The target was a protein-tyrosine-phosphatase from Acetobacteraceae.

Target sequence: MSPSRPSFLFVCTGNICRSPLAEAAMRAEAERRGLRLDIDSAGTGSWHAGEAPDPRARATARRYGLDIDALSARQIEAADFERFTHILALDASHLHALRRLAPAEARAKITLLLDHLPGREGSDVDDPYFGPASGFEITWRDVSEACRHLAARTLDGP

Starting minibinder: RRMSRAEFEKILENMTPEILDHLRRFYGRQLKENEGYSDAQVEAELEKMSDPDVLYRVVEDFKLEGV

Modelled complex:
């Protein structure tokens, strides 16, 4: 089987706070490299399906020069495990859910996002929703740093 | 449920009208879709969210399913 281009799906529960920011961070890393890759985000739940990202997540992305306003929340589907080579869980609960949902024949690499950030292995990207607005800056720092390392590992040649 | 009282109190400190409105929409949709409530029944249940015990349960459900 020929090697495929890497493709990335970022997963949290609602797909309105953490995973849209991770998607934006990874897309920015691909663009810095002149690459157009299949990069997306989804939720384990369906309750926010069709919603734009949280206004605070949108404001955070904009402060860093990124526009996520047009993103729309969706629930992960079985086809995602075939479409994406890498599926990144934002926290341990998402990781466990993804591993239970993955079809037996799925070849996607399902990992915890912060496993890709040296010194943060095994850690969660904390849910900023009910905290102060500054929590979204912490979320951004976590996802952008992890995606920088993920991009170096997966997109940069020898 | 796993949310501690201290955790809930911290959430209340950060509660905004926008977050409360989002919780009301989430809970209302849950009642209609999962329990088959009419609009009038939904509104009556949403009014009960002023009770901290009701709000606590809605917040727990939102944390599990929302974000």
């Amino acid at each position: 089987m020929s090697p495929s281009r890497p493709s990335f799906l970022f997963v949290c529960t609602g797909n309105i706070c953490r995973s849209p920011l991770a998607e934006a961070a990874m897309r920015a890393e691909a663009e810095r490299r002149g690459l157009r890759l299949d990069i997306d985000s989804a939720g384990t739940g369906s309750w926010h399906a069709g919603e734009a990202p949280d206004p605070r997540a949108r404001a955070t992305a904009r402060r860093y020069g990124l526009d996520i306003d047009a993103l729309s929340a969706r629930q992960i589907e079985a086809a995602d495990f075939e479409r994406f080579t890498h599926i990144l869980a934002l926290d341990a609960s998402h990781l466990h859910a993804l591993r239970r949902l993955a079809p037996a024949e799925a070849r996607a690499k399902i990992t915890l996002l912060l496993d890709h950030l040296p010194g943060r292995e095994g850690s969660d990207v904390d849910d900023p929703y009910f905290g102060p607005a500054s929590g979204f800056e912490i979320t951004w720092r976590d996802v952008s740093e992890a995606c920088r390392h993920l991009a170096a590992r997966t997109l940069d040649g020898p | 449920r796993r949310m501690s009282r201290a955790e809930f109190e911290k959430i209340l400190e950060n509660m905004t009208p926008e977050i409360l409105d989002h919780l009301r929409r989430f809970y209302g949709r849950q009642l209609k879709e999962n329990e088959g409530y009419s609009d009038a029944q939904v509104e009556a249940e949403l009014e009960k969210m002023s009770d901290p015990d009701v709000l606590y349960r809605v917040v727990e459900d939102f944390k599990l399913e929302g974000v």

Every structure and binding outcome here was predicted by computer, and none was measured.

The first step tried L23R+R29H+K63R, and predicted binding was far weaker than that of the parent, the best design so far. Binder residues L23 and K63 had rested against the target's F130, while R29 had packed on the target's W47, hydrogen bonded to its backbone and formed a salt bridge with E51. The variant could not be placed reliably. Burying arginine's charge where leucine had been was one plausible cost, but the substitutions were not tested separately.

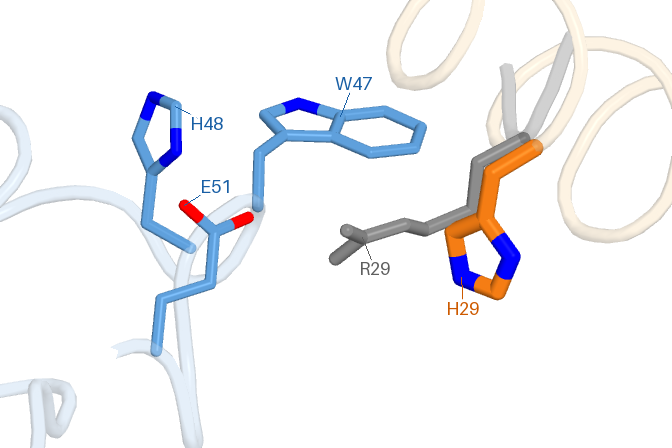
R29H overlaid on the parent's pose near W47, H48 and E51, with the old side chain gray, the new one orange and target residues blue. Each close-up shows one of several predicted models, with close polar atoms joined by dashes; the text follows the consensus of the predictions, so the two can differ.

With F26Y, predicted binding held steady, and the parent stayed. Both side chains, in the binder's second helix, packed against the target's W47. Tyrosine kept the aromatic ring, and its added hydroxyl appeared to make little difference.

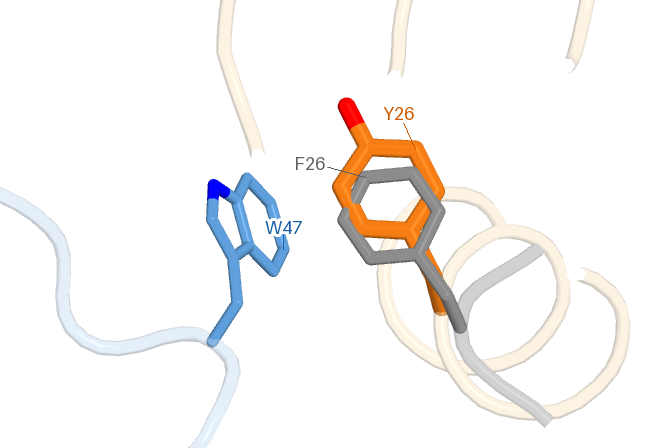
F26Y beside the target's W47.

For I19W+Q30M+G66T, the model returned severely impaired binding, with no trustworthy pose. In the parent, I19 had packed on the target's Y129 and F130, Q30 had touched W47, and the backbone of G66 had hydrogen bonded to the target's H48. Larger side chains at 19 or 66 may have crowded the interface, though the cause remained open.

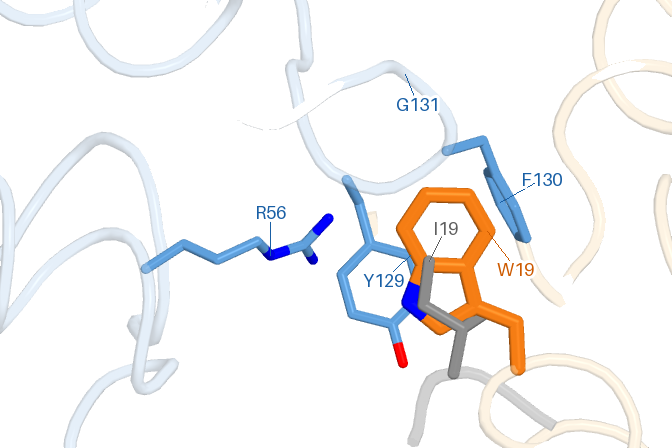
I19W with the target's R56, Y129, F130 and G131.

The F62M variant was predicted to bind more weakly than the parent. From the binder's fourth helix, F62 had reached the target's H48, Y129 and F130. Methionine kept the latter pair but lost H48, and the binder's V67 also came away from the target's D127. A flat ring seemed to fill this aromatic corner better than a flexible chain.

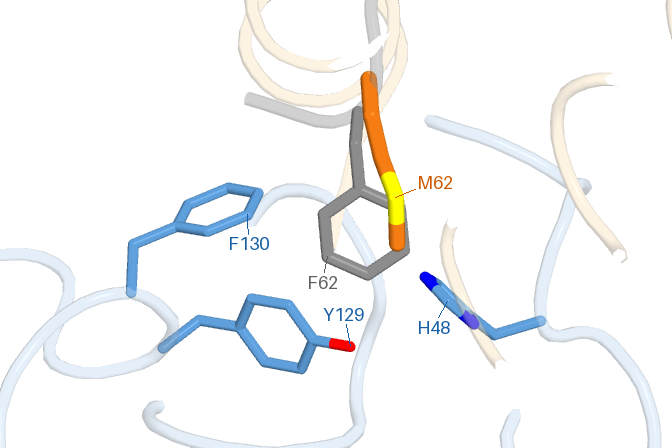
F62M among the target's H48, Y129 and F130.

Introducing N14Y+H22E+V67S gave tighter predicted binding, and this became the parent. Y14, in the first helix, lay against the target's G131 and P132, as asparagine had. E22 gave up histidine's hydrogen bonds to the target's H48, E51 and Y129 for one to W47, despite sitting near the like-charged E51. At the binder's C terminus, valine had packed on the target's I16, D127 and Y129 and bonded through its backbone to R18. Serine kept Y129, hydrogen bonded to D127 and paired its backbone with that of the target's G14.

Nearby, the binder's R25 and F62 gained packing on W47, while F62 lost H48 and R29 lost its bond to the W47 backbone. With so much rearranged, no single substitution could take the credit.

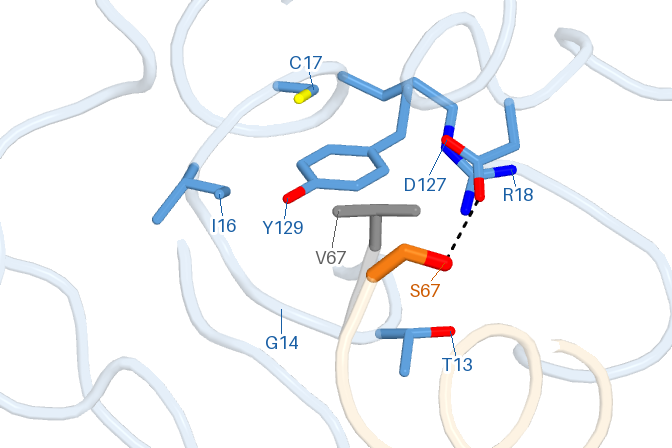
V67S with the target's T13, G14, I16, C17, R18, D127 and Y129.

The computed result for I19Q+F26Y was impaired binding. Q19 still packed on the target's Y129 and F130 and added a hydrogen bond to the Y129 backbone. Y26 stayed on W47, and the binder's M15 gained contact with F130, so the contacts did not explain the decline. Since F26Y had been neutral in the earlier parent, suspicion fell on glutamine, whose polar amide may have been costly to bury.

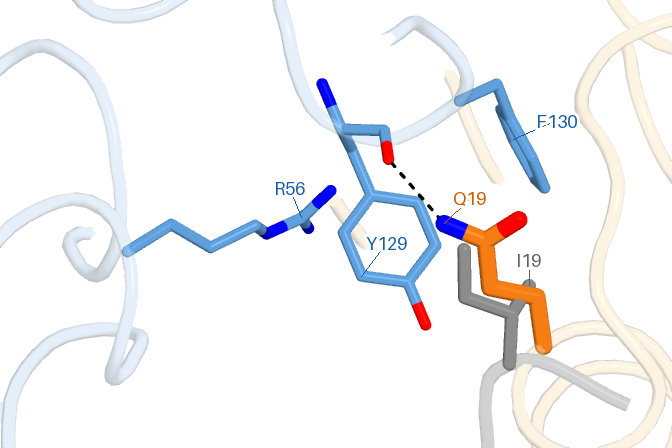
I19Q near the target's R56, Y129 and F130.

Binding of V59P+L64A+S67G was predicted to be much weaker than the parent's, and no dependable complex emerged. V59 had packed on the target's F130, L64 had only grazed T13, and S67 had bonded to G14 and D127. Proline could have disrupted the fourth helix, and glycine removed the serine hydroxyl, but their effects could not be separated.

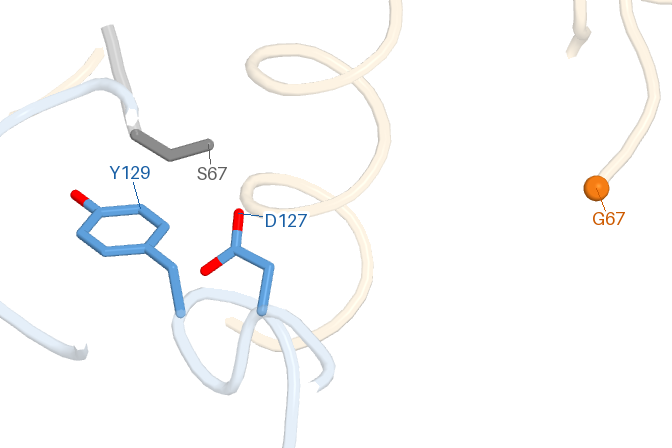
S67G overlaid on the parent's pose beside the target's D127 and Y129.

With I19T+F26N+S67E came far looser predicted binding and an uncertain pose. The binder traded hydrophobic side chains for smaller polar ones at 19, facing the target's Y129 and F130, and at 26, facing W47. It also put an acid where serine had bonded to the target's acidic D127. Any of these could have contributed.

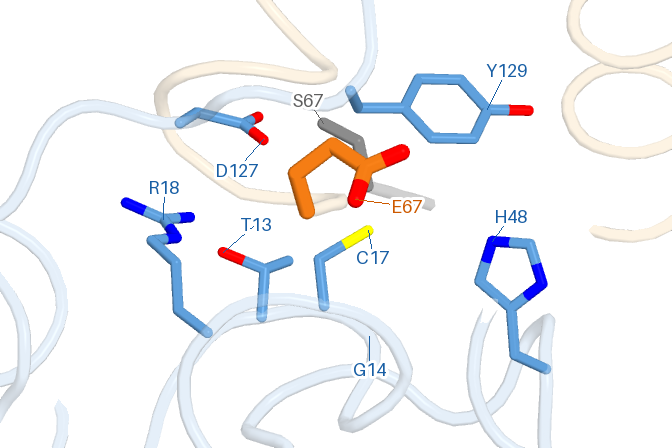
S67E with the target's T13, G14, C17, R18, H48, D127 and Y129.

For F26D, the prediction was greatly impaired binding. The binder lost the ring that had lain against the target's W47, and the model found no convincing placement. Given that tyrosine had been tolerated, the position probably needed a broad packing surface, which a short, charged aspartate could not supply.

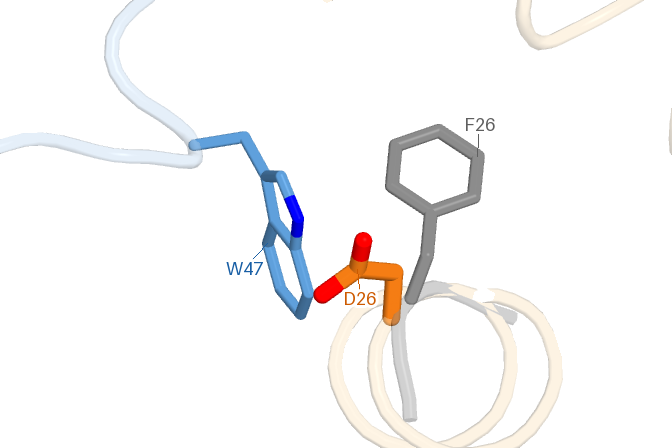
F26D overlaid on the parent's pose next to the target's W47.

The R29Q variant's predicted binding was on par with the parent's, and it was not carried forward. Glutamine packed against the target's W47 as arginine had, suggesting that the positive charge at binder position 29 was dispensable in this parent.

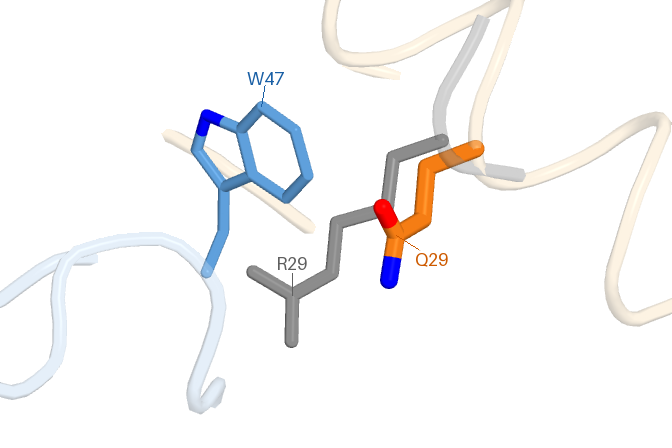
R29Q beside the target's W47.

Introducing S67I loosened predicted binding. Isoleucine packed on the target's D127, Y129 and F130 and bonded through its backbone to R18, but serine's hydrogen bonds to D127 and G14 were gone. A small polar residue apparently suited this spot beside an aspartate better than extra hydrophobic bulk.

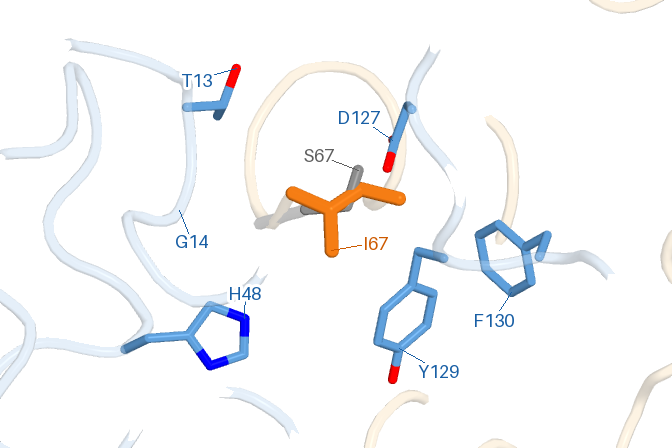
S67I with the target's T13, G14, H48, D127, Y129 and F130.

The model gave I19V+R25Q+G66P sharply impaired binding and could not settle on a pose. Valine shortened the side chain facing the target's Y129 and F130, and glutamine replaced an arginine that had packed on W47. Proline, rigid and lacking a backbone NH, could have disturbed the bond between binder position 66 and the target's H48, although this step did not isolate it.

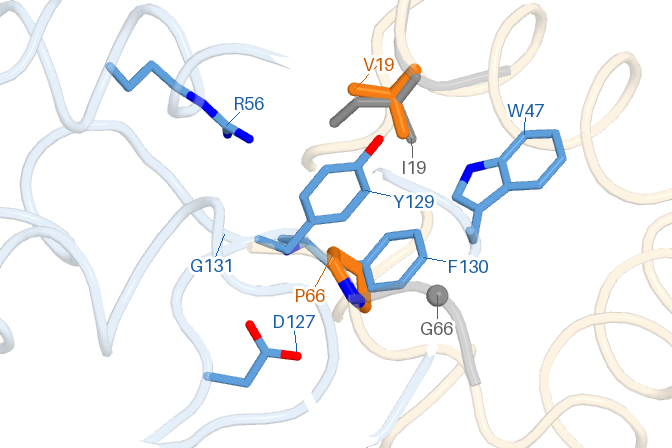
G66P and I19V overlaid on the parent's pose, with the target's W47, R56, D127, Y129, F130 and G131.

V59Q was predicted to bind far more weakly than the parent, with no reliable structure for the complex. The binder's V59 had packed against the target's F130. The size of the drop from this lone substitution suggested that a longer, polar side chain fitted poorly against that ring.

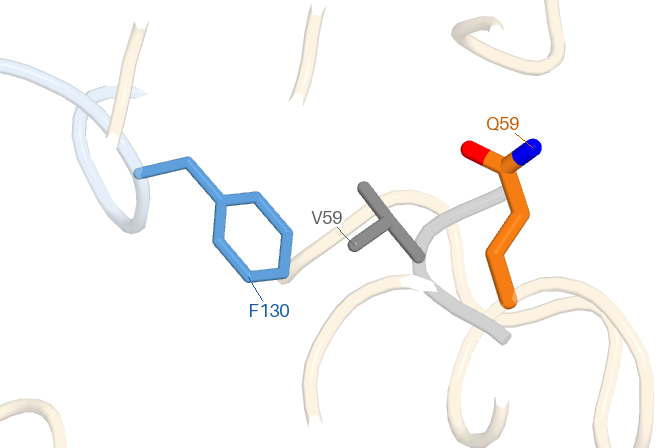
V59Q next to the target's F130.

With F62Y, predicted binding tightened, and the variant became the parent. Tyrosine preserved the packing on the target's W47, Y129 and F130 and added a hydrogen bond to H48. The binder's E22 also no longer sat close to the target's E51. The likely benefit was a hydroxyl that found a partner while the ring kept its place.

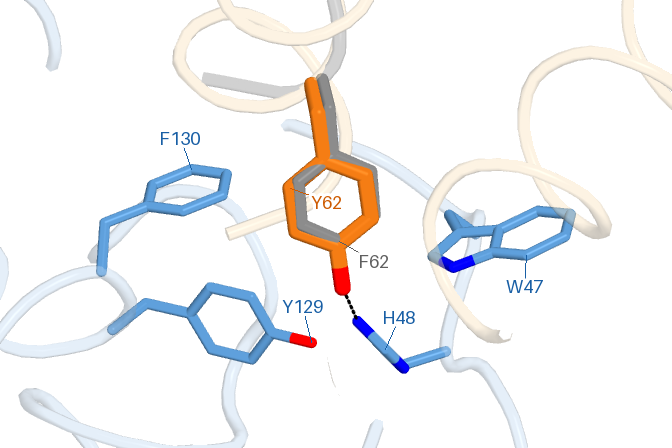
F62Y among the target's W47, H48, Y129 and F130.

The computed outcome for R29T+L64E was improved binding, and both substitutions were carried forward. Their own contacts barely changed: T29 packed on the target's W47, and E64 brushed T13 as leucine had. Elsewhere, the binder's R25 gained a salt bridge with the target's E51 and the S67 backbone bonded to R18, while E22 lost packing on W47 but kept its hydrogen bond. The gain may therefore have been indirect, and it could not be assigned to either substitution.

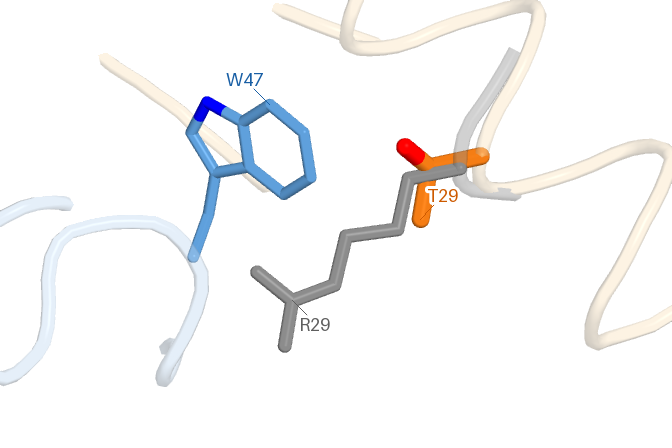
R29T beside the target's W47.

Predicted binding of E22H+Y62M was much weaker than the parent's. H22 exchanged glutamate's bond to the target's W47 for packing on H48 and Y129 and hydrogen bonds to E51 and Y129. M62 kept Y129 and F130 but lost W47 and the bond to H48. The binder's I19 also left F130 and G66 lost its bond to H48, while backbone bonds appeared from E65 to the target's T13 and from S67 to G14 and D127. Methionine at 62 had already lowered predicted binding on its own, making it a likely contributor, though histidine's share was unknown.

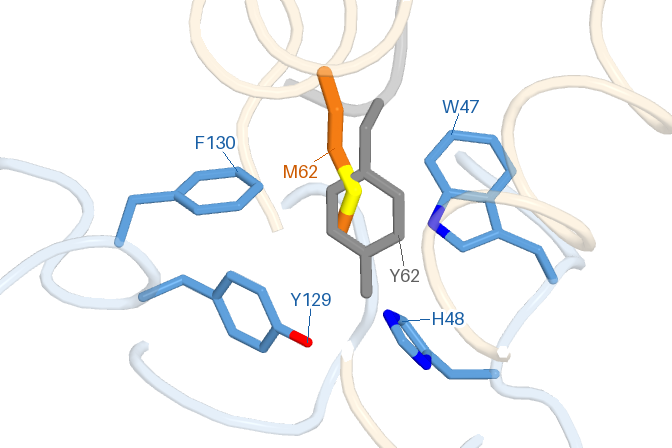
Y62M with the target's W47, H48, Y129 and F130.

The best design overall carried N14Y+H22E+R29T+F62Y+L64E+V67S. It was predicted to bind far better than the starting minibinder, with a confidently modelled interface.

Final sequence: RRMSRAEFEKILEYMTPEILDELRRFYGTQLKENEGYSDAQVEAELEKMSDPDVLYRVVEDYKEEGS

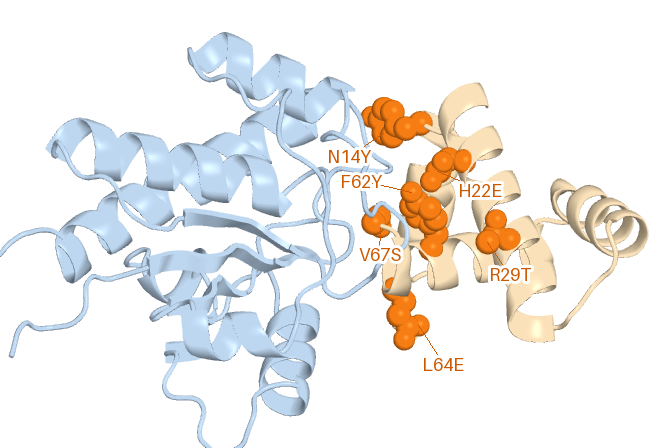
The whole final complex, with the target pale blue, the binder pale orange and side chains that differ from the start as orange spheres.

The predictions favored a binder that covered the target's aromatic loop residues at W47 and at Y129 and F130. Against W47, binder position 26 did well with phenylalanine or tyrosine, supported by R25 and a more permissive position 29. Around F130, the best design kept I11, I19, L23, V59 and K63, with the clearest evidence for a compact hydrophobic side chain at 59. Position 62 bridged both patches and did best as tyrosine, which also hydrogen bonded to the target's H48.

The favored polar contacts ran from the binder's E22 to W47, R25 to E51, the G66 backbone to H48, and S67 to D127 and R18. The predictions argued against aspartate at binder position 26, glutamine at 59, methionine at 62 and isoleucine at 67. Replacing I19 or G66 also looked risky, though those changes were only tried in combination. Overall, the model preferred designs that preserved the packing on the target's rings and added hydrogen bonds around it.